Ranking variants of a minibinder against a polyketide cyclase

The target is a polyketide cyclase from Pseudomonadota.

Target sequence: MVCFSLFAFTKSVIRQGLDIRYIRAESNFECSKDEILEIIRRPGNLEQFHPYCYSNIALKWPGDGSIDEITYLNGLKYTREFFNWNDDGYDLKIGARKRDTIVNWRVYEVDKRTVLSIQVNPKLPYKNAVISWFAWNLFIRKQLQKYLDNVMRGFEYFYEHRTQVKPNQFGKHSWYS

Starting minibinder sequence: NNLSPIEQYNQALDDLIKDLEEFKADFKDEFQEYLDSGHSSYKDIKVYEGLIKWAQDSIDENKRQKQ

In silico complex, binder last:
């Protein structure tokens, strides 16, 4: 058996640039691209479908340079700053004080269906790259993926029923509820 | 002098335990700096606590594996 230092192995993975951190959720719908875009372009849209949203208030809207706030069920408040607002969706930076986490909302057509794709590239606050690698791979990725999957479930529910998603409809989340 | 197979096994576990102790120390040091920085988030506190616990549990398990 080959016994390598875990410390040295982890540093080698980081040096090779293999530490790529993102999560993604996708769903598809029997509708036009414009129908999905219309929903995500509404000021305050997170209140309709986001299961962890207490309130969503547009401060500057619409288009490039838009700003809104989300207050989560536990009172945590983040600001979203929008850019690359175009016919395929938009990008945003999100956070409380530092808005370093990037989220991409993409809407595209495949075989008469419309796909909604949400990708999150989180900025981790840890100084040590080894700590970041362990934090991501052991804890954060799973929790963040669970969060994003339930946001997408909320969008699916709202689209199908045209009814606002209830708080914690798909269960609580330790970070946002 | 050459190590027996049991001694080689135990040495490999000791090397791994040493690496895990270093990780745990690093996690604790950065956690303390984070707590001293001012505004703490519930999420990040739980991540640091989870990393420290994971490291300790891993150390304990590898100690149990020694012959």
């Amino acid at each position: 058996m080959v016994c390598f230092s875990l410390f040295a192995f982890t540093k080698s993975v980081i040096r090779q640039g293999l530490d790529i951190r993102y999560i993604r959720a996708e769903s598809n719908f029997e509708c036009s691209k414009d129908e999905i875009l219309e929903i995500i372009r509404r000021p305050g849209n997170l209140e309709q479908f986001h299961p962890y949203c207490y309130s969503n208030i547009a401060l500057k809207w619409p288009g490039d340079g838009s700003i809104d706030e989300i207050t989560y069920l536990n009172g945590l408040k983040y600001t979203r700053e929008f850019f690359n607002w175009n016919d395929d969706g938009y990008d945003l930076k999100i956070g409380a004080r530092k808005r370093d986490t990037i989220v991409n909302w993409r809407v595209y057509e495949v075989d008469k269906r419309t796909v909604l794709s949400i990708q999150v590239n989180p900025k981790l606050p840890y100084k040590n790259a080894v700590i970041s690698w362990f934090a991501w791979n052991l804890f954060i990725r799973k929790q963040l993926q669970k969060y994003l999957d339930n946001v997408m479930r909320g969008f699916e529910y709202f689209y199908e029923h045209r009814t606002q998603v209830k708080p914690n409809q798909f269960g609580k989340h330790s970070w946002y509820s | 002098n050459n190590l027996s197979p049991i001694e080689q096994y135990n040495q490999a576990l000791d090397d791994l335990i040493k690496d895990l102790e270093e990780f745990k120390a690093d996690f604790k040091d950065e956690f303390q700096e984070y707590l001293d920085s001012g505004h703490s988030s519930y999420k990040d506190i739980k991540v640091y606590e989870g990393l420290i616990k994971w490291a300790q549990d891993s150390i304990d398990e590898n100690k149990r594996q020694k012959q």

All structures here are predicted, and every verdict on binding is computed from their interfaces rather than measured.

1. The first design carries Y42→Q, in helix 2 of the binder, and ranks lower than the starting sequence. An aromatic ring gives way to a flexible, polar amide. Neither version can be placed reliably on the target, so contacts cannot explain the difference. The starting sequence remains the parent sequence, the one on which the next mutation is made.

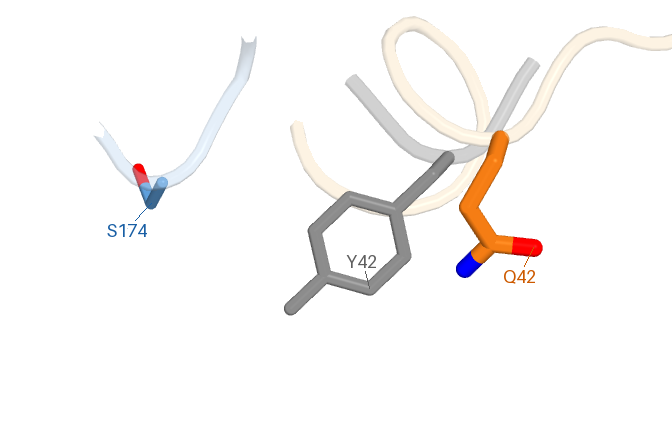
Binder mutation Y42→Q, with the old side chain in gray, the new one in orange and target residue S174 in blue. Throughout, dashed lines are the polar contacts of just the one model drawn; the discussion ignores those that don't recur across predictions.

2. With E30→V, in helix 1, the predicted effect is negative. Valine removes a negative charge and is generally less comfortable in a helix than glutamate. Either change could matter, but the binder's position is uncertain both before and after, which leaves the cause open. The mutation is dropped.

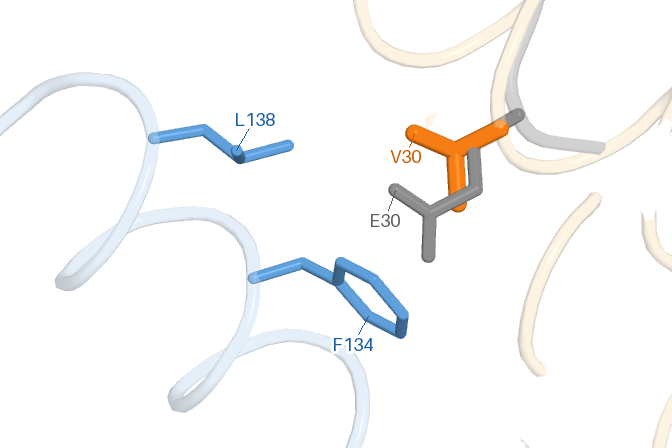
E30→V with target residues F134 and L138, the old binder superimposed on the new pose.

3. K43→I, in helix 2, is predicted to boost binding. The binder now takes up a well-defined position, with I43 resting against target W175. Lysine ends in a charge that prefers water, whereas isoleucine offers a compact hydrocarbon surface, which probably makes a better partner for the broad tryptophan ring. This design becomes the parent sequence.

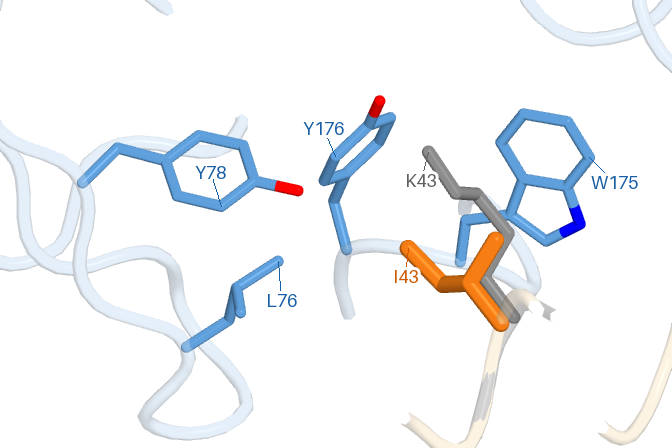
K43→I with target residues L76, Y78, W175 and Y176.

4. The design with D44→T, one residue further along helix 2, ranks far higher than the parent sequence. Aspartate only grazes target P125, while threonine sits against both P125 and Y126, and binder V47 also gains a contact with target Y126. A small, uncharged side chain can probably settle beside these rings without the cost of stripping water from a carboxylate. The parent sequence now carries K43→I + D44→T.

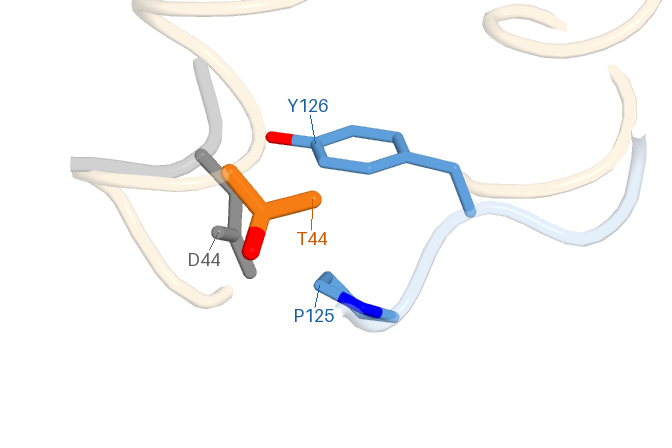
D44→T with target residues P125 and Y126.

5. E30→M, in helix 1, has a strongly negative predicted effect. In the parent sequence, the glutamate lies against target Y126, K127 and I131 and forms hydrogen bonds to the backbone of K127 and N128. With methionine, the binder no longer has a dependable placement. Methionine has similar reach but no carboxylate, which suggests that the bonds to this target loop are an important anchor. E30 stays.

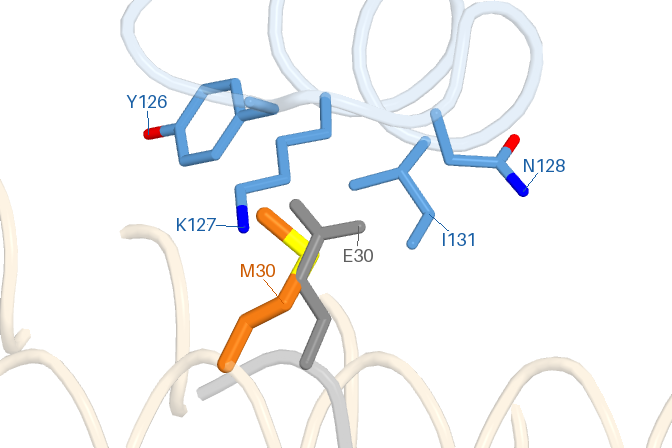
E30→M with target residues Y126, K127, N128 and I131.

6. T44→F, in helix 2, is predicted to diminish binding sharply. Phenylalanine keeps the contact with target P125 and reaches L124 and I140, but loses Y126. Elsewhere, binder Y34 gains target P125 and binder I43 gains target Y176, while binder F23 leaves target L6 and binder Y42 loses its hydrogen bonds to target N74 and the W175 backbone. The ring seems too bulky to fit without rearranging the interface, and threonine is retained.

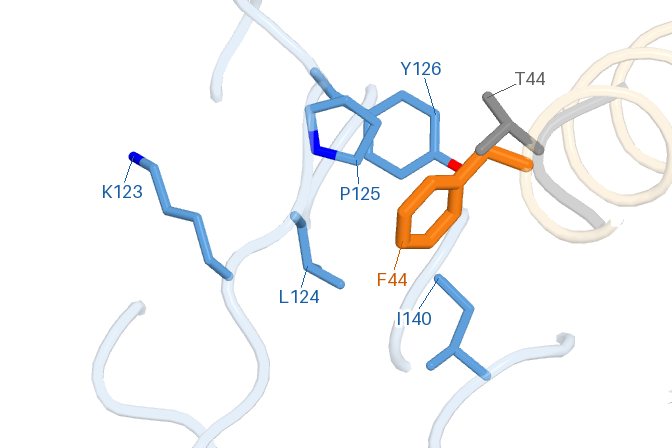
T44→F with target residues K123, L124, P125, Y126 and I140.

7. For D15→I, in helix 1, the predicted effect is neutral. The aspartate has no consistent partner on the target, and isoleucine picks up target C3. Meanwhile, binder Y42 loses its hydrogen bonds and its contact with target W175. The gain and losses may cancel, or all may be minor. The parent sequence is unchanged.

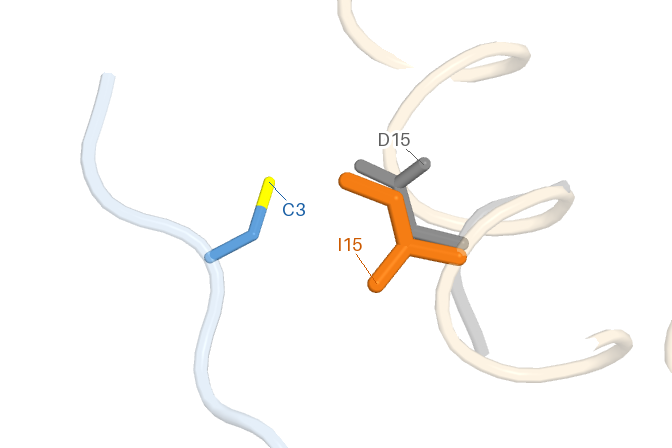
D15→I with target residue C3.

8. A design bearing G50→L, in helix 2, ranks about level with the parent sequence. Glycine only brushes target F139, whereas leucine makes fuller contact with it. Binder Y42 loses the same interactions as in the previous design. Leucine usually favors a helix and suits an aromatic neighbor, yet filling this space brings no net predicted benefit, and the mutation is not kept.

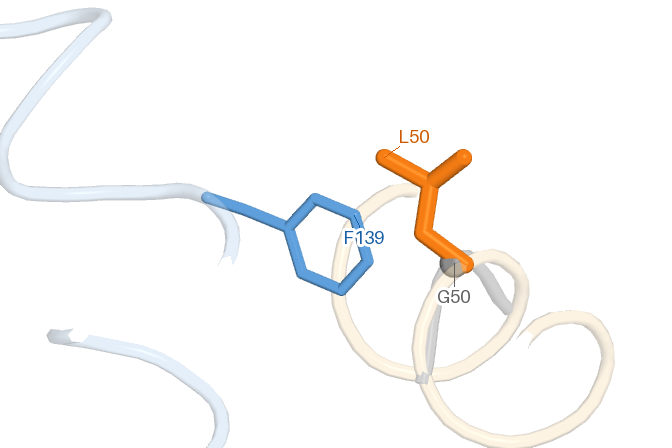
G50→L with target residue F139.

9. With L51→V, in helix 2, the design ranks far lower. Leucine nestles among F134, A135 and F139 on a target helix, and the valine version cannot be positioned with confidence. Both side chains are hydrophobic, but valine is shorter and branches closer to the backbone. It may fail to reach into this patch, and it may also weaken the binder's helix. Leucine remains.

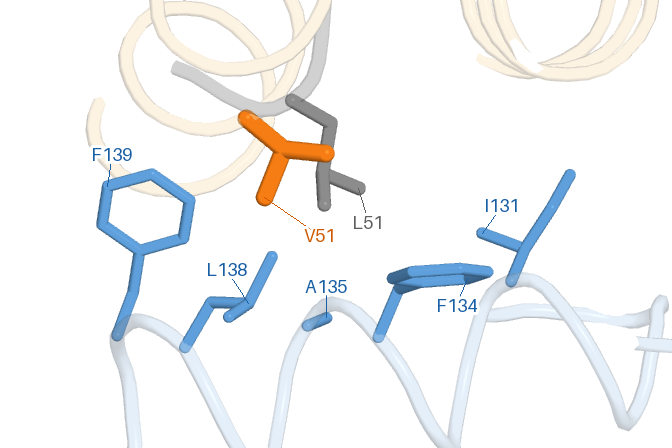
L51→V with target residues I131, F134, A135, L138 and F139.

10. D19→S, in helix 1, leaves predicted binding essentially unchanged. Aspartate contacts target S5 and forms a hydrogen bond to the backbone of L6, while serine touches target F7 instead. The hydrogen bonds of binder Y42 also disappear. Not every bond to the target's backbone is an anchor, it seems, since this one can be traded away at little cost. The parent sequence keeps D19.

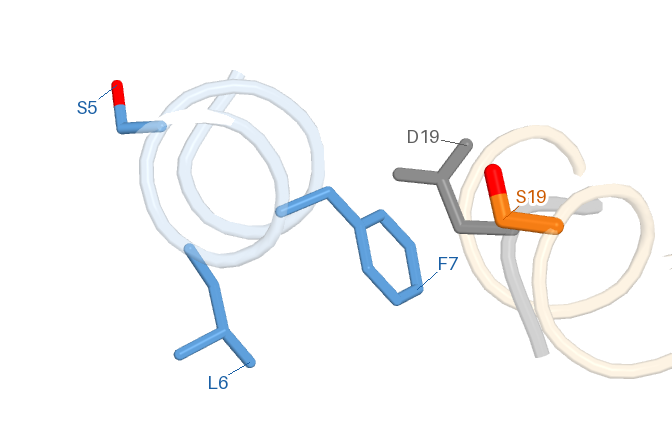
D19→S with target residues S5, L6 and F7.

11. The predicted effect of V47→S, in helix 2, is strongly negative. Valine spans target Y126, A135 and I140, touching both the loop and the helical surface beside it. With serine, no reliable binding arrangement emerges. A smaller, polar side chain would probably leave a gap and put a hydroxyl in largely nonpolar surroundings. The mutation is discarded.

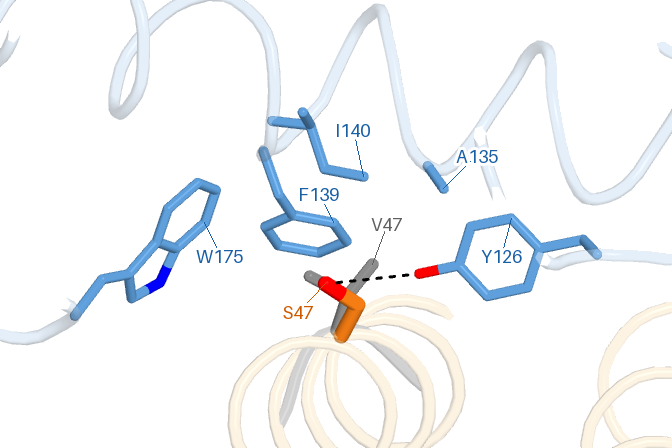
V47→S with target residues Y126, A135, F139, I140 and W175.

12. Y42→V, in helix 2, ranks about the same as the parent sequence. Tyrosine leans on target L76 and W175 and forms hydrogen bonds to N74 and the W175 backbone, whereas valine makes no lasting contact. These interactions therefore appear dispensable here, and they do not explain why glutamine ranks lower in the starting sequence. The valine is not carried forward.

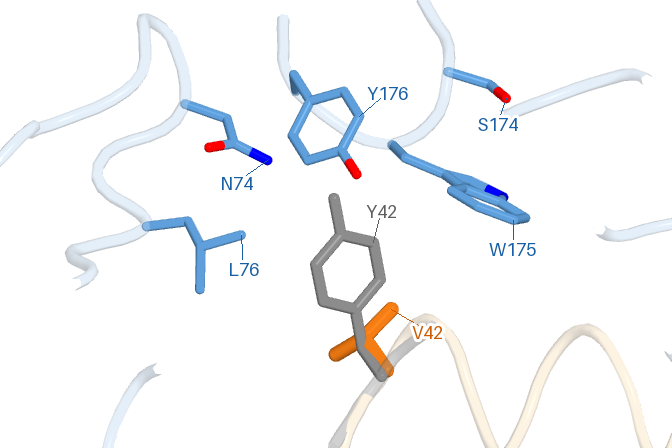
Y42→V with target residues N74, L76, S174, W175 and Y176.

13. T44→W, in helix 2, is predicted to diminish binding greatly. Like phenylalanine, tryptophan contacts target L124, P125 and I140 and gives up threonine's contact with Y126. Binder V47 gains target F139, but the design still falls well short. The agreement between these aromatic variants suggests that the site needs a small residue fitted closely to the target loop. T44 stays in place.

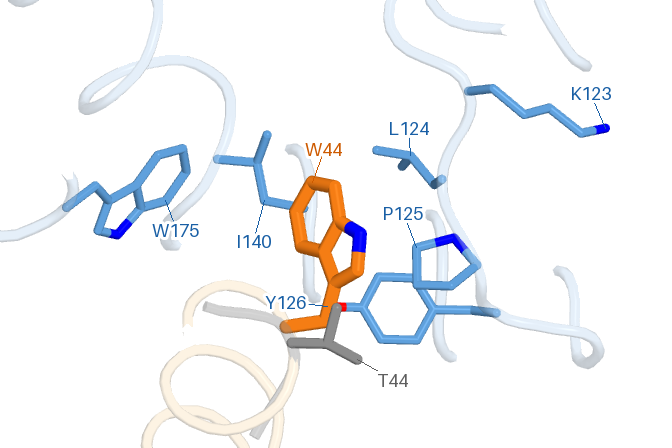
T44→W with target residues K123, L124, P125, Y126, I140 and W175.

14. The design with Y48→M, in helix 2, ranks far lower than the parent sequence. The binder's tyrosine lies against target Y126, and with methionine the placement of the whole binder becomes uncertain. A flexible hydrophobic chain apparently cannot stand in for the flat, rigid ring. Comparison with binder Y42 shows that a residue's range of partners is a poor guide to its importance. Y48 is retained.

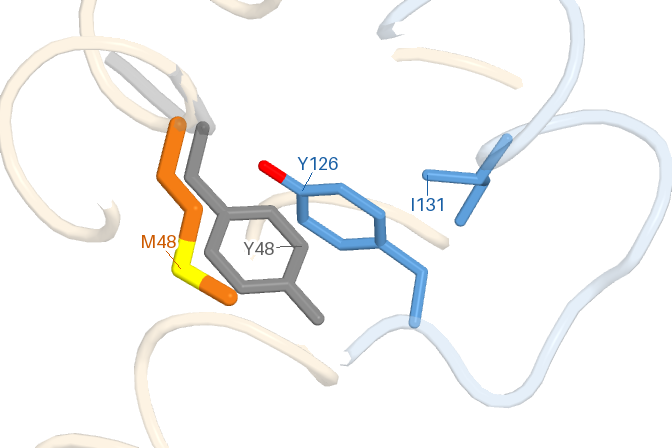
Y48→M with target residues Y126 and I131.

15. F23→V, in helix 1, has a neutral predicted effect. Phenylalanine touches target L6, F7, V130 and F134, of which valine keeps only F7. Binder I43 gains target Y176, while binder Y42 loses its hydrogen bonds and its contact with target W175. The contacts do not readily explain why so much lost packing is tolerated. The parent sequence keeps F23.

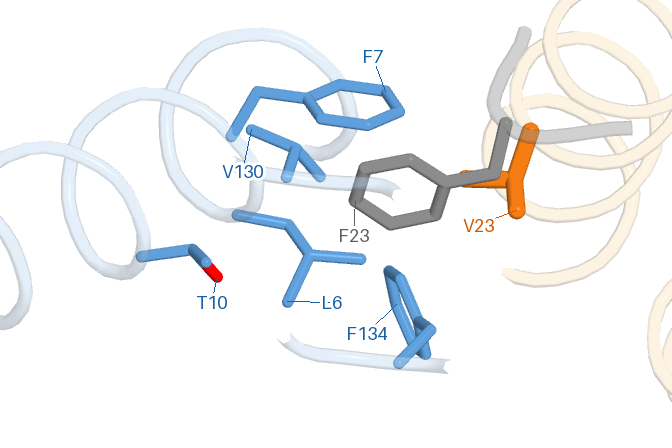
F23→V with target residues L6, F7, T10, V130 and F134.

16. For F27→V, in helix 1, the predicted effect is positive. Phenylalanine contacts target I131 and F134, and valine retains only I131. However, binder L16 and L20 now meet target F7, and binder F23 gains target I131 while releasing L6. Removing the large ring may let helix 1 settle more favorably along the target. This design becomes the parent sequence.

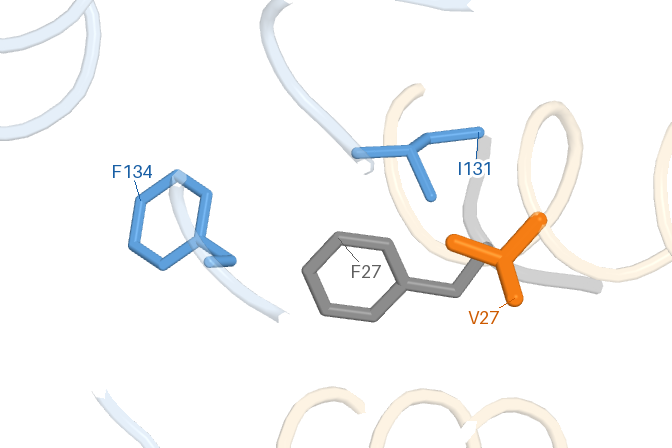
F27→V with target residues I131 and F134.

17. E30→K, in helix 1, is predicted to diminish binding. Lysine still touches target I131, but loses the contacts with Y126 and K127 and the hydrogen bonds to the backbone of K127 and N128. The salt bridge from binder E33 to target K127 also disappears. Like valine and methionine, lysine has no side-chain acceptor for backbone NH groups, a plausible shared weakness, and its charge may also repel target K127. The mutation is set aside.

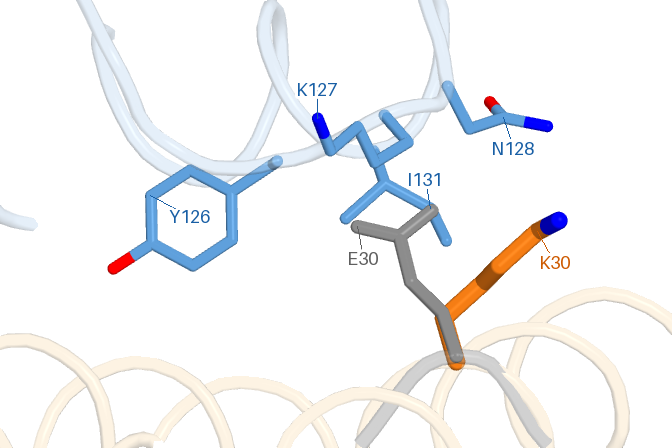
E30→K with target residues Y126, K127, N128 and I131.

The best design overall carries F27→V + K43→I + D44→T. It ranks far higher than the starting sequence, and its interface is predicted with confidence.

Final sequence: NNLSPIEQYNQALDDLIKDLEEFKADVKDEFQEYLDSGHSSYITIKVYEGLIKWAQDSIDENKRQKQ

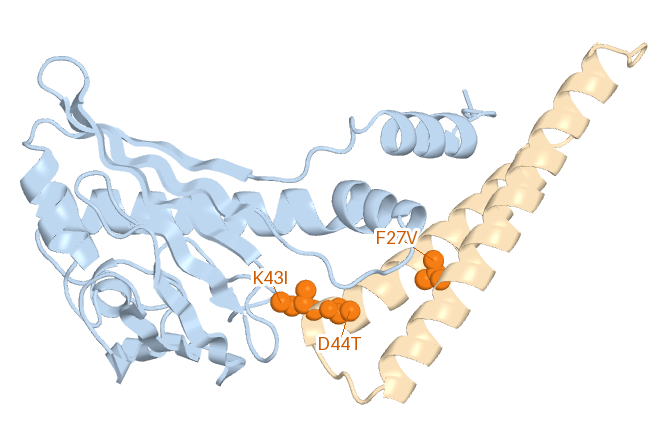
The final complex, with the target in pale blue, the binder in pale orange and the side chains that differ from the start as orange spheres.

The predictions favor a binder that presents a mostly hydrophobic face, across two helices, to the target's P125–N128 loop and the helical surface from V130 to I140. On binder helix 2, they favor isoleucine at 43 against target W175 and Y176, and a small, uncharged threonine at 44 against target P125 and Y126. Binder position 47 calls for a nonpolar side chain, 48 for an aromatic ring beside target Y126, and 51 for the reach of leucine toward target F134, A135 and F139. Binder W54 extends this face to target L6, F134 and L138, although no mutation tests it.

On binder helix 1, the preferred residues are a compact valine at 27 against target I131 and a glutamate at 30 that bonds to the backbone of target K127 and N128. Binder E33 adds a salt bridge to target K127, while binder L16, D19, L20 and F23 gather around target F7.

The changes to avoid in the binder are lysine at 43, aspartate or a large aromatic at 44, serine at 47, loss of the ring at 48, shortening at 51 and removal of the carboxylate at 30. The mutations tried at 15, 19, 23 and 50 make little difference. Across the series, predicted binding seems to depend more on matching side-chain size and chemistry to each site than on adding hydrophobic bulk.